The starting design is an antibody Fv set against a mostly helical face of the CRISPR-associated endoribonuclease Cas2 from Chloroflexota. All structures here are predicted, and every outcome comes from scoring their interfaces, with nothing measured.

Target: MADNRTTTLYVIAYDIPSNRRRSRVHKILSAFGRWTQYSLFECFLNERDYLRLQAMLAEHLEDAKDSVRIYPLCGTCQERVETVGGPPPEEPDLYVV

Starting design: VH: EVQLVESGGGLVQPGGSLRLSCAASGFTIKNKVIHWVRQAPGKGLEWVARIYTKNNLARYADSVKGRFTISADTSKNTAYLQMNSLRAEDTAVYYCSRRLFEDDDEKRVWGQGTLVTVSS VL: DIQMTQSPSSLSASVGDRVTITCRASQDVLDFLAWYQQKPGKAPKLLIYSTDNVQSGVPSRFSGSRSGTDFTLTISSLQPEDFATYYCQQELDLPWTFGQGTKVEIK

Folding the sequences together gives this model.
């Protein structure tokens, strides 16, 4: 059973040569998290949403040409993220627009 | 030449079971997403189920949840739809479908469909 | 679930006419909208993917466009082989949902 209350920070990096597939992947990831730089997103996801994201990405990727790397960060690892320029990773509040 | 071929449709009584097959050629279904979509006679298209074969993550339409099971056997390059507790409203042509990318062009492959008729 | 409201349900047109079919999503689907053509007894045929990308082998008289959550399929000069039923489909989220279809008939 996926834990729907607890989120994990996933750092998602991709290398997608196709402009069209890259644009679609960027749009999908924007629905789940925040674009930070150079084909990289930060997504705070519970297990259910992580599995949903994986399936949505797979629909739009070509295994032979595309790569996606997903780094789950535990809470203590998340606190150790060092930021130079731009904001640090921050989980969005569901009641904040 | 990429193909999906559905099979296993037929006439079945209400409450019966049937297993549909979606055989793929020209690509491997490993680490892919395969969908089932159906169309009742004279009606529109309805999404039924999807499987992501990497982690066997399955999703189902509410109308079939608990009765249908989607699965895949990568060694046979085939996806399956096990249909149990069939009802008259499950009567439809069943298609399997997958997105394909060729030279940065997008294509959606559909099979020819297999007819399932549920009647007394 | 994302509802796709397609209009009109049917239309009659003559060869050479400009035909417009619209589809409204109940919530934002980004550009993840496809158009299909289906003839009796056949599987659906993809015409347009990602809102406005015409599939290889589809005649250039077919085009797609978007304004917010409103999507349009246009056939600039209707041909005899274009008499079919057309469906829009959102592919952003599951369940995939289709418009109810638009039957295009010869007048």
């Amino acid at each position: 059973m996926a834990d729907n209350r607890t989120t994990t920070l996933y750092v998602i990096a991709y290398d997608i040569p196709s402009n069209r597939r890259r644009s679609r992947v960027h749009k999908i990831l924007s629905a789940f998290g925040r674009w930070t730089q150079y084909s990289l997103f930060e997504c705070f996801l519970n297990e259910r949403d992580y599995l949903r994201l994986q399936a949505m990405l797979a629909e739009h990727l070509e295994d032979a040409k595309d790569s996606v790397r997903i780094y789950p960060l535990c809470g203590t690892c998340q606190e150790r993220v060092e930021t130079v320029g731009g904001p640090p990773p921050e989980e969005p509040d569901l009641y904040v627009v | 030449e990429v193909q999906l071929v559905e099979s296993g449709g037929g006439l079945v009584q209400p409450g019966g079971s049937l297993r549909l097959s979606c055989a793929a050629s020209g690509f491997t279904i490993k680490n892919k997403v395969i969908h089932w979509v159906r169309q009742a006679p004279g009606k529109g298209l309805e999404w039924v189920a999807r499987i992501y074969t990497k982690n066997n993550l399955a999703r189902y339409a509410d109308s079939v949840k608990g009765r249908f099971t989607i699965s895949a056997d990568t060694s046979k390059n085939t996806a399956y739809l096990q249909m149990n507790s069939l009802r008259a409203e499950d009567t439809a042509v069943y298609y399997c479908s997958r997105r394909l990318f060729e030279d940065d062009d997008e294509k959606r492959v559909w099979g020819q469909g297999t007819l399932v008729t549920v009647s007394s | 679930d994302i509802q796709m409201t397609q209009s009109p349900s049917s239309l009659s047109a003559s060869v050479g006419d400009r035909v417009t079919i619209t589809c409204r999503a109940s919530q934002d689907v980004l550009d993840f909208l496809a158009w299909y053509q289906q003839k009796p007894g056949k599987a659906p045929k993809l015409l347009i993917y990602s809102t406005d990308n015409v599939q290889s082998g589809v005649p250039s008289r077919f085009s797609g466009s978007r304004s917010g959550t409103d999507f349009t399929l246009t056939i600039s000069s209707l041909q005899p082989e274009d008499f079919a039923t057309y469906y829009c489909q959102q592919e952003l989220d599951l369940p995939w949902t289709f418009g109810q279809g638009t039957k295009v008939e010869i007048k």

Numbering runs sequentially along each chain and follows no antibody scheme. Binder residues are marked heavy or light, and all others belong to the target.

Heavy Val33, His35, Arg99 and Arg108 gather around the target's Glu59. Heavy Tyr52 lies along the same helix, while heavy Phe101 rests against Arg21 and the stretch from His60 to Glu62. The light chain faces a basic patch formed by Arg20, Arg24 and Lys27.

## Round 1

Q: Light Phe32 rests against the target's Arg24, Ile28 and His60. What does light F32V do?

A: The design scores level with the start, which remains the current lead. Valine makes no lasting target contact, suggesting that the ring is dispensable.

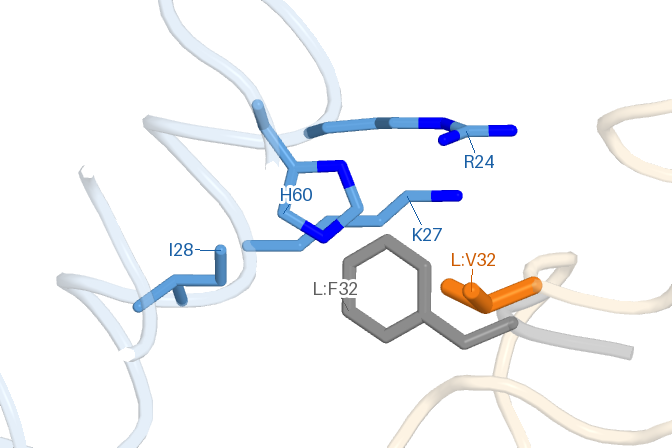
Light F32V beside target Arg24, Lys27, Ile28 and His60, with the old side chain gray, the new one orange and target residues blue. Throughout, dashed lines are the polar contacts of just the one model drawn; the description keeps to bonds found in a majority of the models.

## Round 2

Q: Heavy Val33 touches the target's Ala58 and Glu59. How does heavy V33N fare?

A: The swap is computed to be favorable and is carried forward. Asparagine stays against Glu59 and hydrogen bonds to both it and the Ala55 backbone. Elsewhere, heavy Asp103 gains a salt bridge to Lys65, and heavy Arg108 loses its bridge to Glu59. The small amide probably helps by satisfying polar groups that valine can only cover.

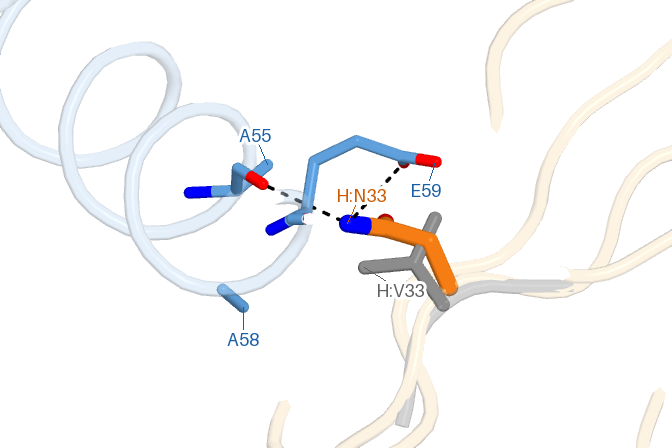
Heavy V33N with target Ala55, Ala58 and Glu59.

## Round 3

Q: Heavy Asn33 now bonds to the target's Ala55 and Glu59. What follows from heavy N33D?

A: The design is far less likely to bind, by the model, so asparagine stays. No reliable pose emerges. Aspartate is similar in size, but its side chain lacks a hydrogen bond donor and would presumably repel Glu59.

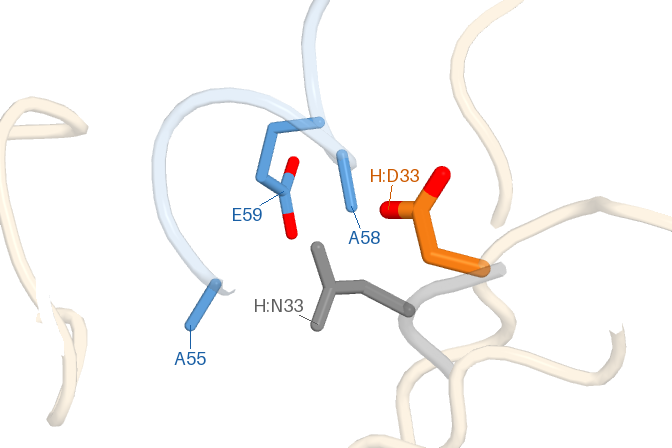
Heavy N33D with target Ala55, Ala58 and Glu59.

## Round 4

Q: Heavy Phe101 contacts the target's Arg21, Glu59 and His60, while heavy Glu102 has no regular partner. What about heavy F101Y + E102R?

A: Predicted affinity is essentially unchanged, and neither swap is kept. Tyrosine hydrogen bonds to Arg24, His60 and, through its backbone, Glu62, while the arginine stays free. The new bonds may only repay the cost of displacing water.

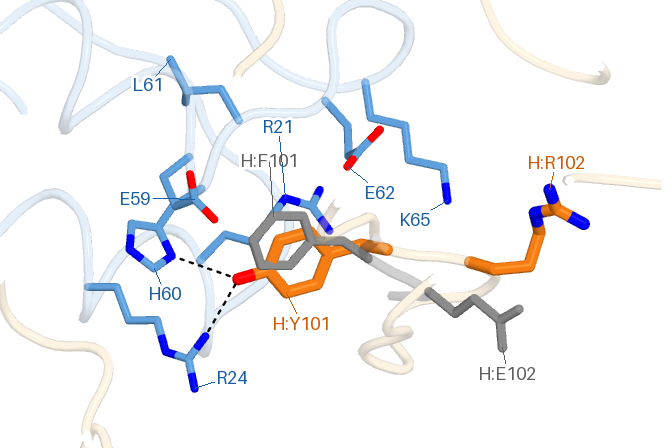
Heavy F101Y + E102R with target residues including Arg21, Arg24, His60 and Glu62.

## Round 5

Q: What happens when heavy N33M replaces the amide bonded to the target's Ala55 and Glu59?

A: The modelled interaction gets weaker, and the current lead stands. Methionine touches Ala58 and Glu59 without hydrogen bonding. Heavy Tyr52 loses contact with Gln54 and Ala55, and heavy Lys32 loses its salt bridge to Asp63, so the longer side chain may also unsettle its neighbors.

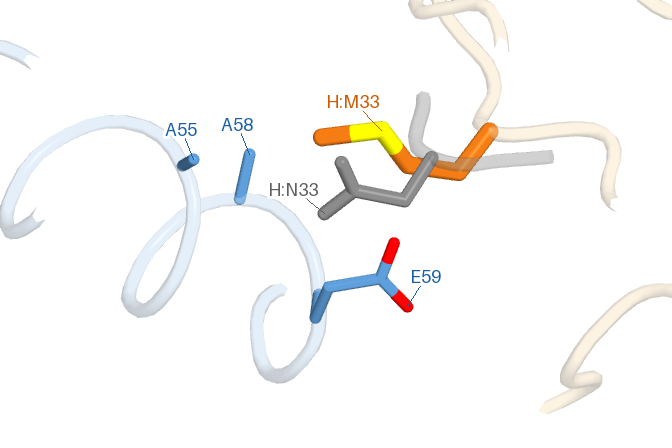
Heavy N33M with target Ala55, Ala58 and Glu59.

## Round 6

Q: Heavy Asn33 holds the target's Ala55 and Glu59, and light Phe32 now leans on Arg24 and Lys27. How does heavy N33W + light F32Q compare?

A: It scores far below the current lead and is dropped. The model cannot place the binder with confidence. Tryptophan plausibly overcrowds the site beside Glu59, though its effect cannot be separated from the glutamine's.

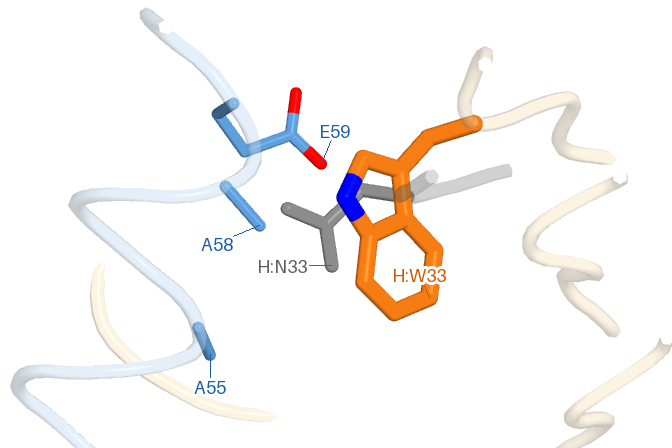
Heavy N33W with target Ala55, Ala58 and Glu59.

## Round 7

Q: The target's Arg20 bonds to the backbone of heavy Asp104 and lies against light Tyr49. What comes of heavy D104W + light Y49I?

A: The pair is computed to be neutral and is set aside. Tryptophan finds no stable partner, and isoleucine only grazes Arg20 and Arg24. Light Asn53 loses its bond to Arg20, but heavy Arg108 regains its salt bridge to Glu59, perhaps offsetting the losses.

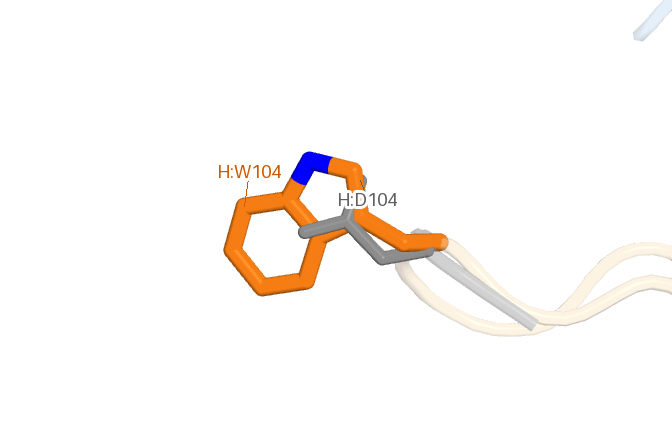
Heavy D104W, with the old binder overlaid on the new pose and no target residue near enough to draw.

## Round 8

Q: Heavy Arg99 forms a salt bridge with the target's Glu59 and a hydrogen bond with His60, while sitting near the like-charged Arg24. What is the effect of heavy R99G?

A: The swap is expected to reduce affinity, so arginine stays. Glycine scarcely reaches Glu59, and heavy Phe101 loses contact with Arg21 and His60. These losses, and possibly a floppier loop, seem to outweigh any relief from repulsion.

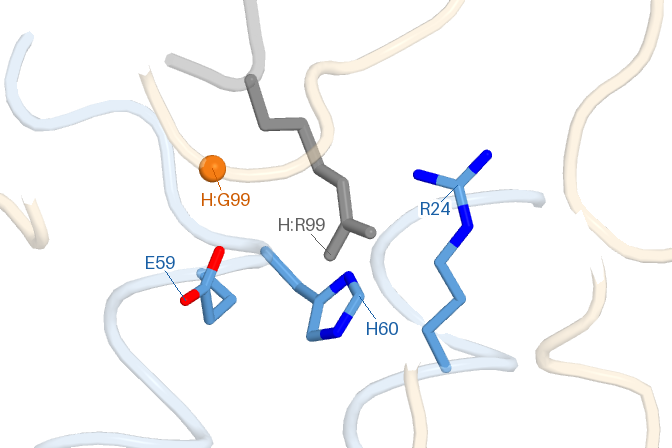
Heavy R99G with target Arg24, Glu59 and His60.

## Round 9

Q: Heavy Tyr52 covers the target's Gln54, Ala55 and Ala58, and light Asp93 pairs with Arg52. Where does heavy Y52F + light D93S land?

A: It scores about even with the current lead, which is retained. Phenylalanine covers the same residues, while serine gives up the salt bridge. Neither the tyrosine hydroxyl nor that bridge appears essential.

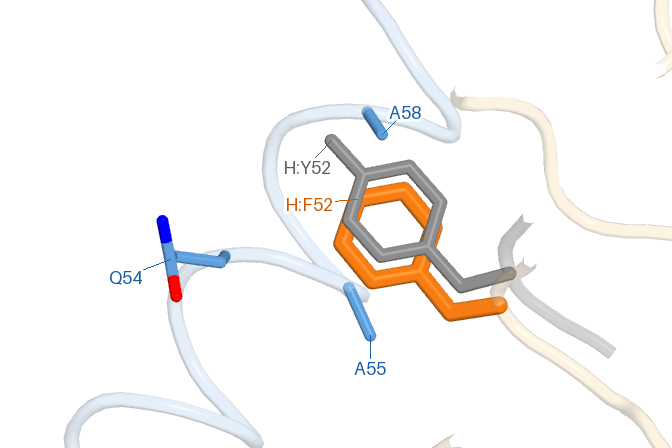
Heavy Y52F with target Gln54, Ala55 and Ala58.

## Round 10

Q: Heavy Leu57 sits against the target's Leu51. What does heavy L57E bring?

A: The modelled interaction gets stronger, making this the current lead. Glutamate keeps the Leu51 contact and also lies against Arg52. Heavy Asn55 gains a hydrogen bond to Gln54, and heavy Phe101 reaches Leu61. A negative charge probably suits the surroundings of Arg52, although no salt bridge appears.

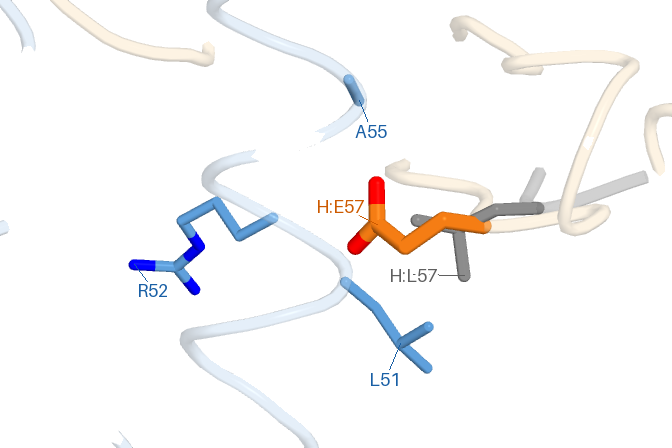
Heavy L57E with target Leu51, Arg52 and Ala55.

## Round 11

Q: Heavy Tyr52 spans the target's Gln54, Ala55 and Ala58, whereas light Leu92 has no consistent contact. How does heavy Y52T + light L92Y turn out?

A: The pair is computed to be unfavorable and is discarded. Threonine only brushes Ala55 and Ala58, and the new tyrosine hardly meets Met56. Heavy Asn55 and Glu57 both come off Leu51, and the latter also leaves Arg52. Losing the ring may loosen this whole loop, though the light swap could contribute.

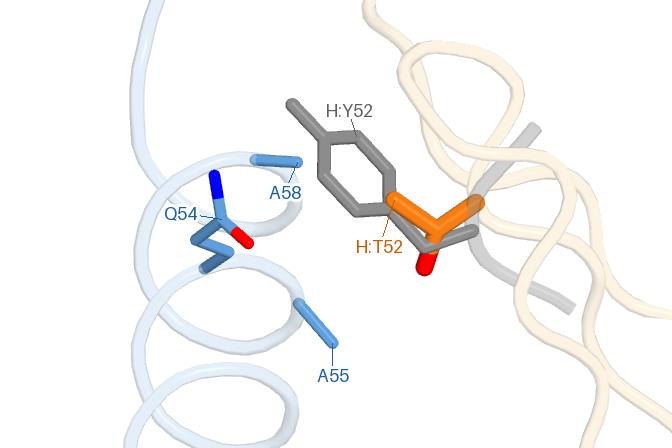
Heavy Y52T with target Gln54, Ala55 and Ala58.

## Round 12

Q: In the current lead, light Glu91 makes a salt bridge with the target's Arg24. What happens with light E91W?

A: Binding becomes less likely, by the model, and glutamate stays. Tryptophan presses against Arg24 and His60, while heavy Arg99 trades its bonds with Glu59 and His60 for one to the Leu61 backbone. The added bulk apparently cannot make up for the disturbed polar network.

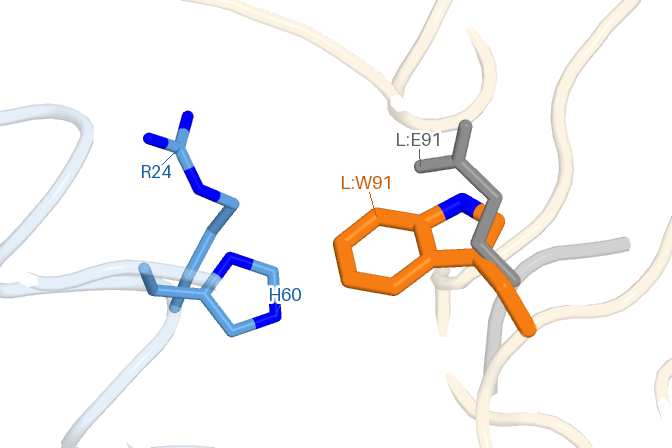
Light E91W with target Arg24 and His60.

## Round 13

Q: Heavy Asp105 has no persistent target contact. Does reversing its charge with heavy D105R matter?

A: Expected affinity stays about the same, and the swap is not adopted. Arginine finds no partner either, although heavy Asp104 picks up a hydrogen bond to Ser18. The position probably lies outside the working interface.

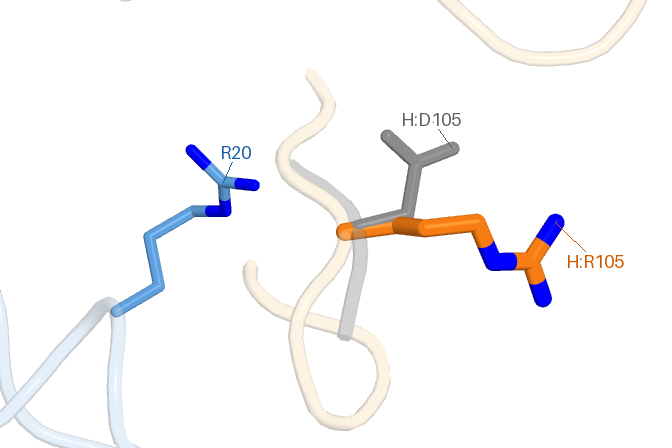
Heavy D105R with target Arg20.

## Round 14

Q: Heavy Glu102 has no firm hold on the target, and light Phe32 rests on Arg24. What results from heavy E102I + light F32L?

A: Together they are expected to enhance affinity, and both are carried forward. Leucine fits against Arg24 and His60, while isoleucine just skims Glu62. Heavy Asp104 gains a salt bridge to Arg21, and the backbone of heavy Asp103 bonds to Glu62, though this brings two acids close. A resettled heavy loop or a better leucine fit could be responsible, but neither swap is tested alone.

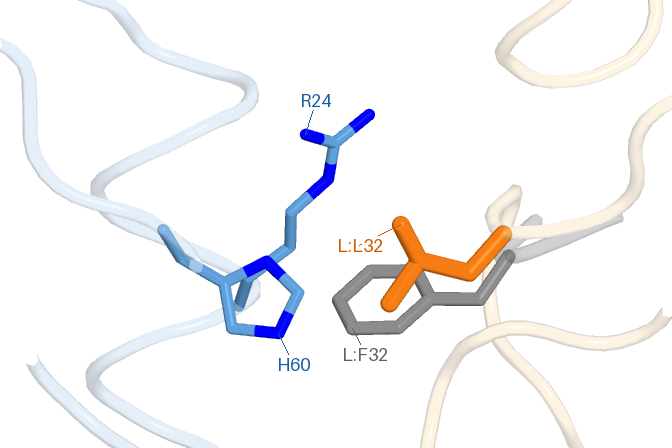
Light F32L with target Arg24 and His60, the old binder overlaid on the new pose.

## Round 15

Q: Heavy Leu100 makes no sustained target contact, while light Leu30 lies against Arg24 and Lys27. How does heavy L100Y + light L30D do?

A: It scores above the current lead and takes its place. Aspartate forms salt bridges with both Arg24 and Lys27, while tyrosine stays unengaged. Some other bridges lapse, including light Asp28 to Lys27 and light Asp31 to Arg20. Matching the basic patch is the likeliest explanation, though an indirect effect of the tyrosine remains possible.

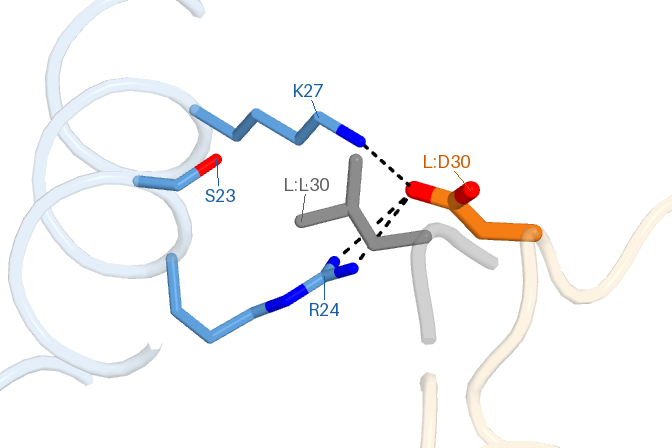
Light L30D with target Ser23, Arg24 and Lys27.

## Round 16

Q: Heavy Lys30 has no regular target partner, and heavy Asp103 pairs with Lys65. What does heavy K30N + D103N change?

A: The modelled interaction is about as strong as before, so the current lead stands. Heavy Asn30 remains free, and heavy Asn103 bonds to Glu62 through its backbone. The Lys65 salt bridge seems replaceable.

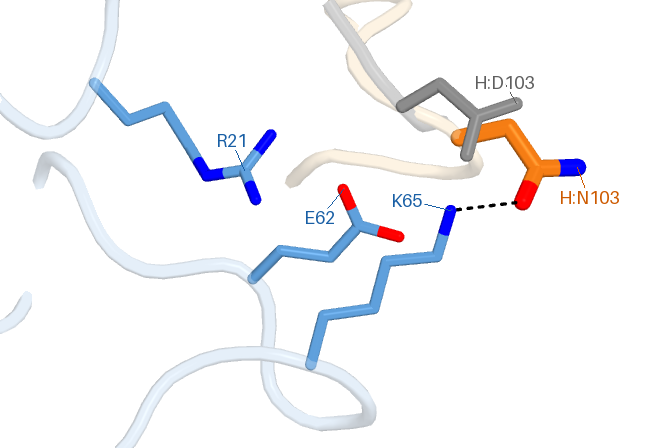
Heavy D103N with target Arg21, Glu62 and Lys65.

## The resulting design

The best design overall comes from round 15 and carries heavy V33N + L57E + L100Y + E102I with light L30D + F32L. It scores far above the start, and its interface is predicted with confidence.

Final design: VH: EVQLVESGGGLVQPGGSLRLSCAASGFTIKNKNIHWVRQAPGKGLEWVARIYTKNNEARYADSVKGRFTISADTSKNTAYLQMNSLRAEDTAVYYCSRRYFIDDDEKRVWGQGTLVTVSS VL: DIQMTQSPSSLSASVGDRVTITCRASQDVDDLLAWYQQKPGKAPKLLIYSTDNVQSGVPSRFSGSRSGTDFTLTISSLQPEDFATYYCQQELDLPWTFGQGTKVEIK

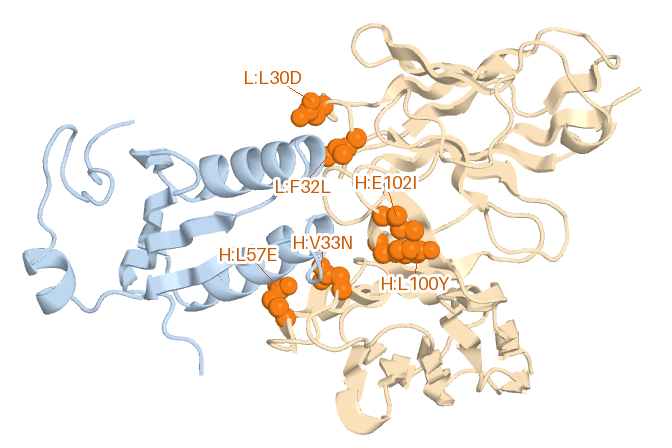
The whole final complex, with the target pale blue, the binder pale orange and side chains that differ from the start shown as orange spheres.

## What this target wants

The predictions favor a polar network around the target's Glu59. The clearest preference is for a small, neutral hydrogen bond donor at heavy 33, where asparagine works alongside heavy His35 and Arg99. Along the same helix, the model appears to prefer an aromatic ring at heavy 52 and favors glutamate at heavy 57, near Arg52. Heavy 101 accommodates either phenylalanine or tyrosine against Arg21 and His60.

Facing the target's Arg24 and Lys27, the favored design has acids at light 30 and 91 and leucine at light 32, though the evidence for light 30 and 32 comes from paired swaps. Heavy 103 to 105 and light 93 tolerate the changes tried.

The predictions argue against an acid or a large side chain at heavy 33, glycine at heavy 99, tryptophan at light 91 and, less certainly, loss of the ring at heavy 52.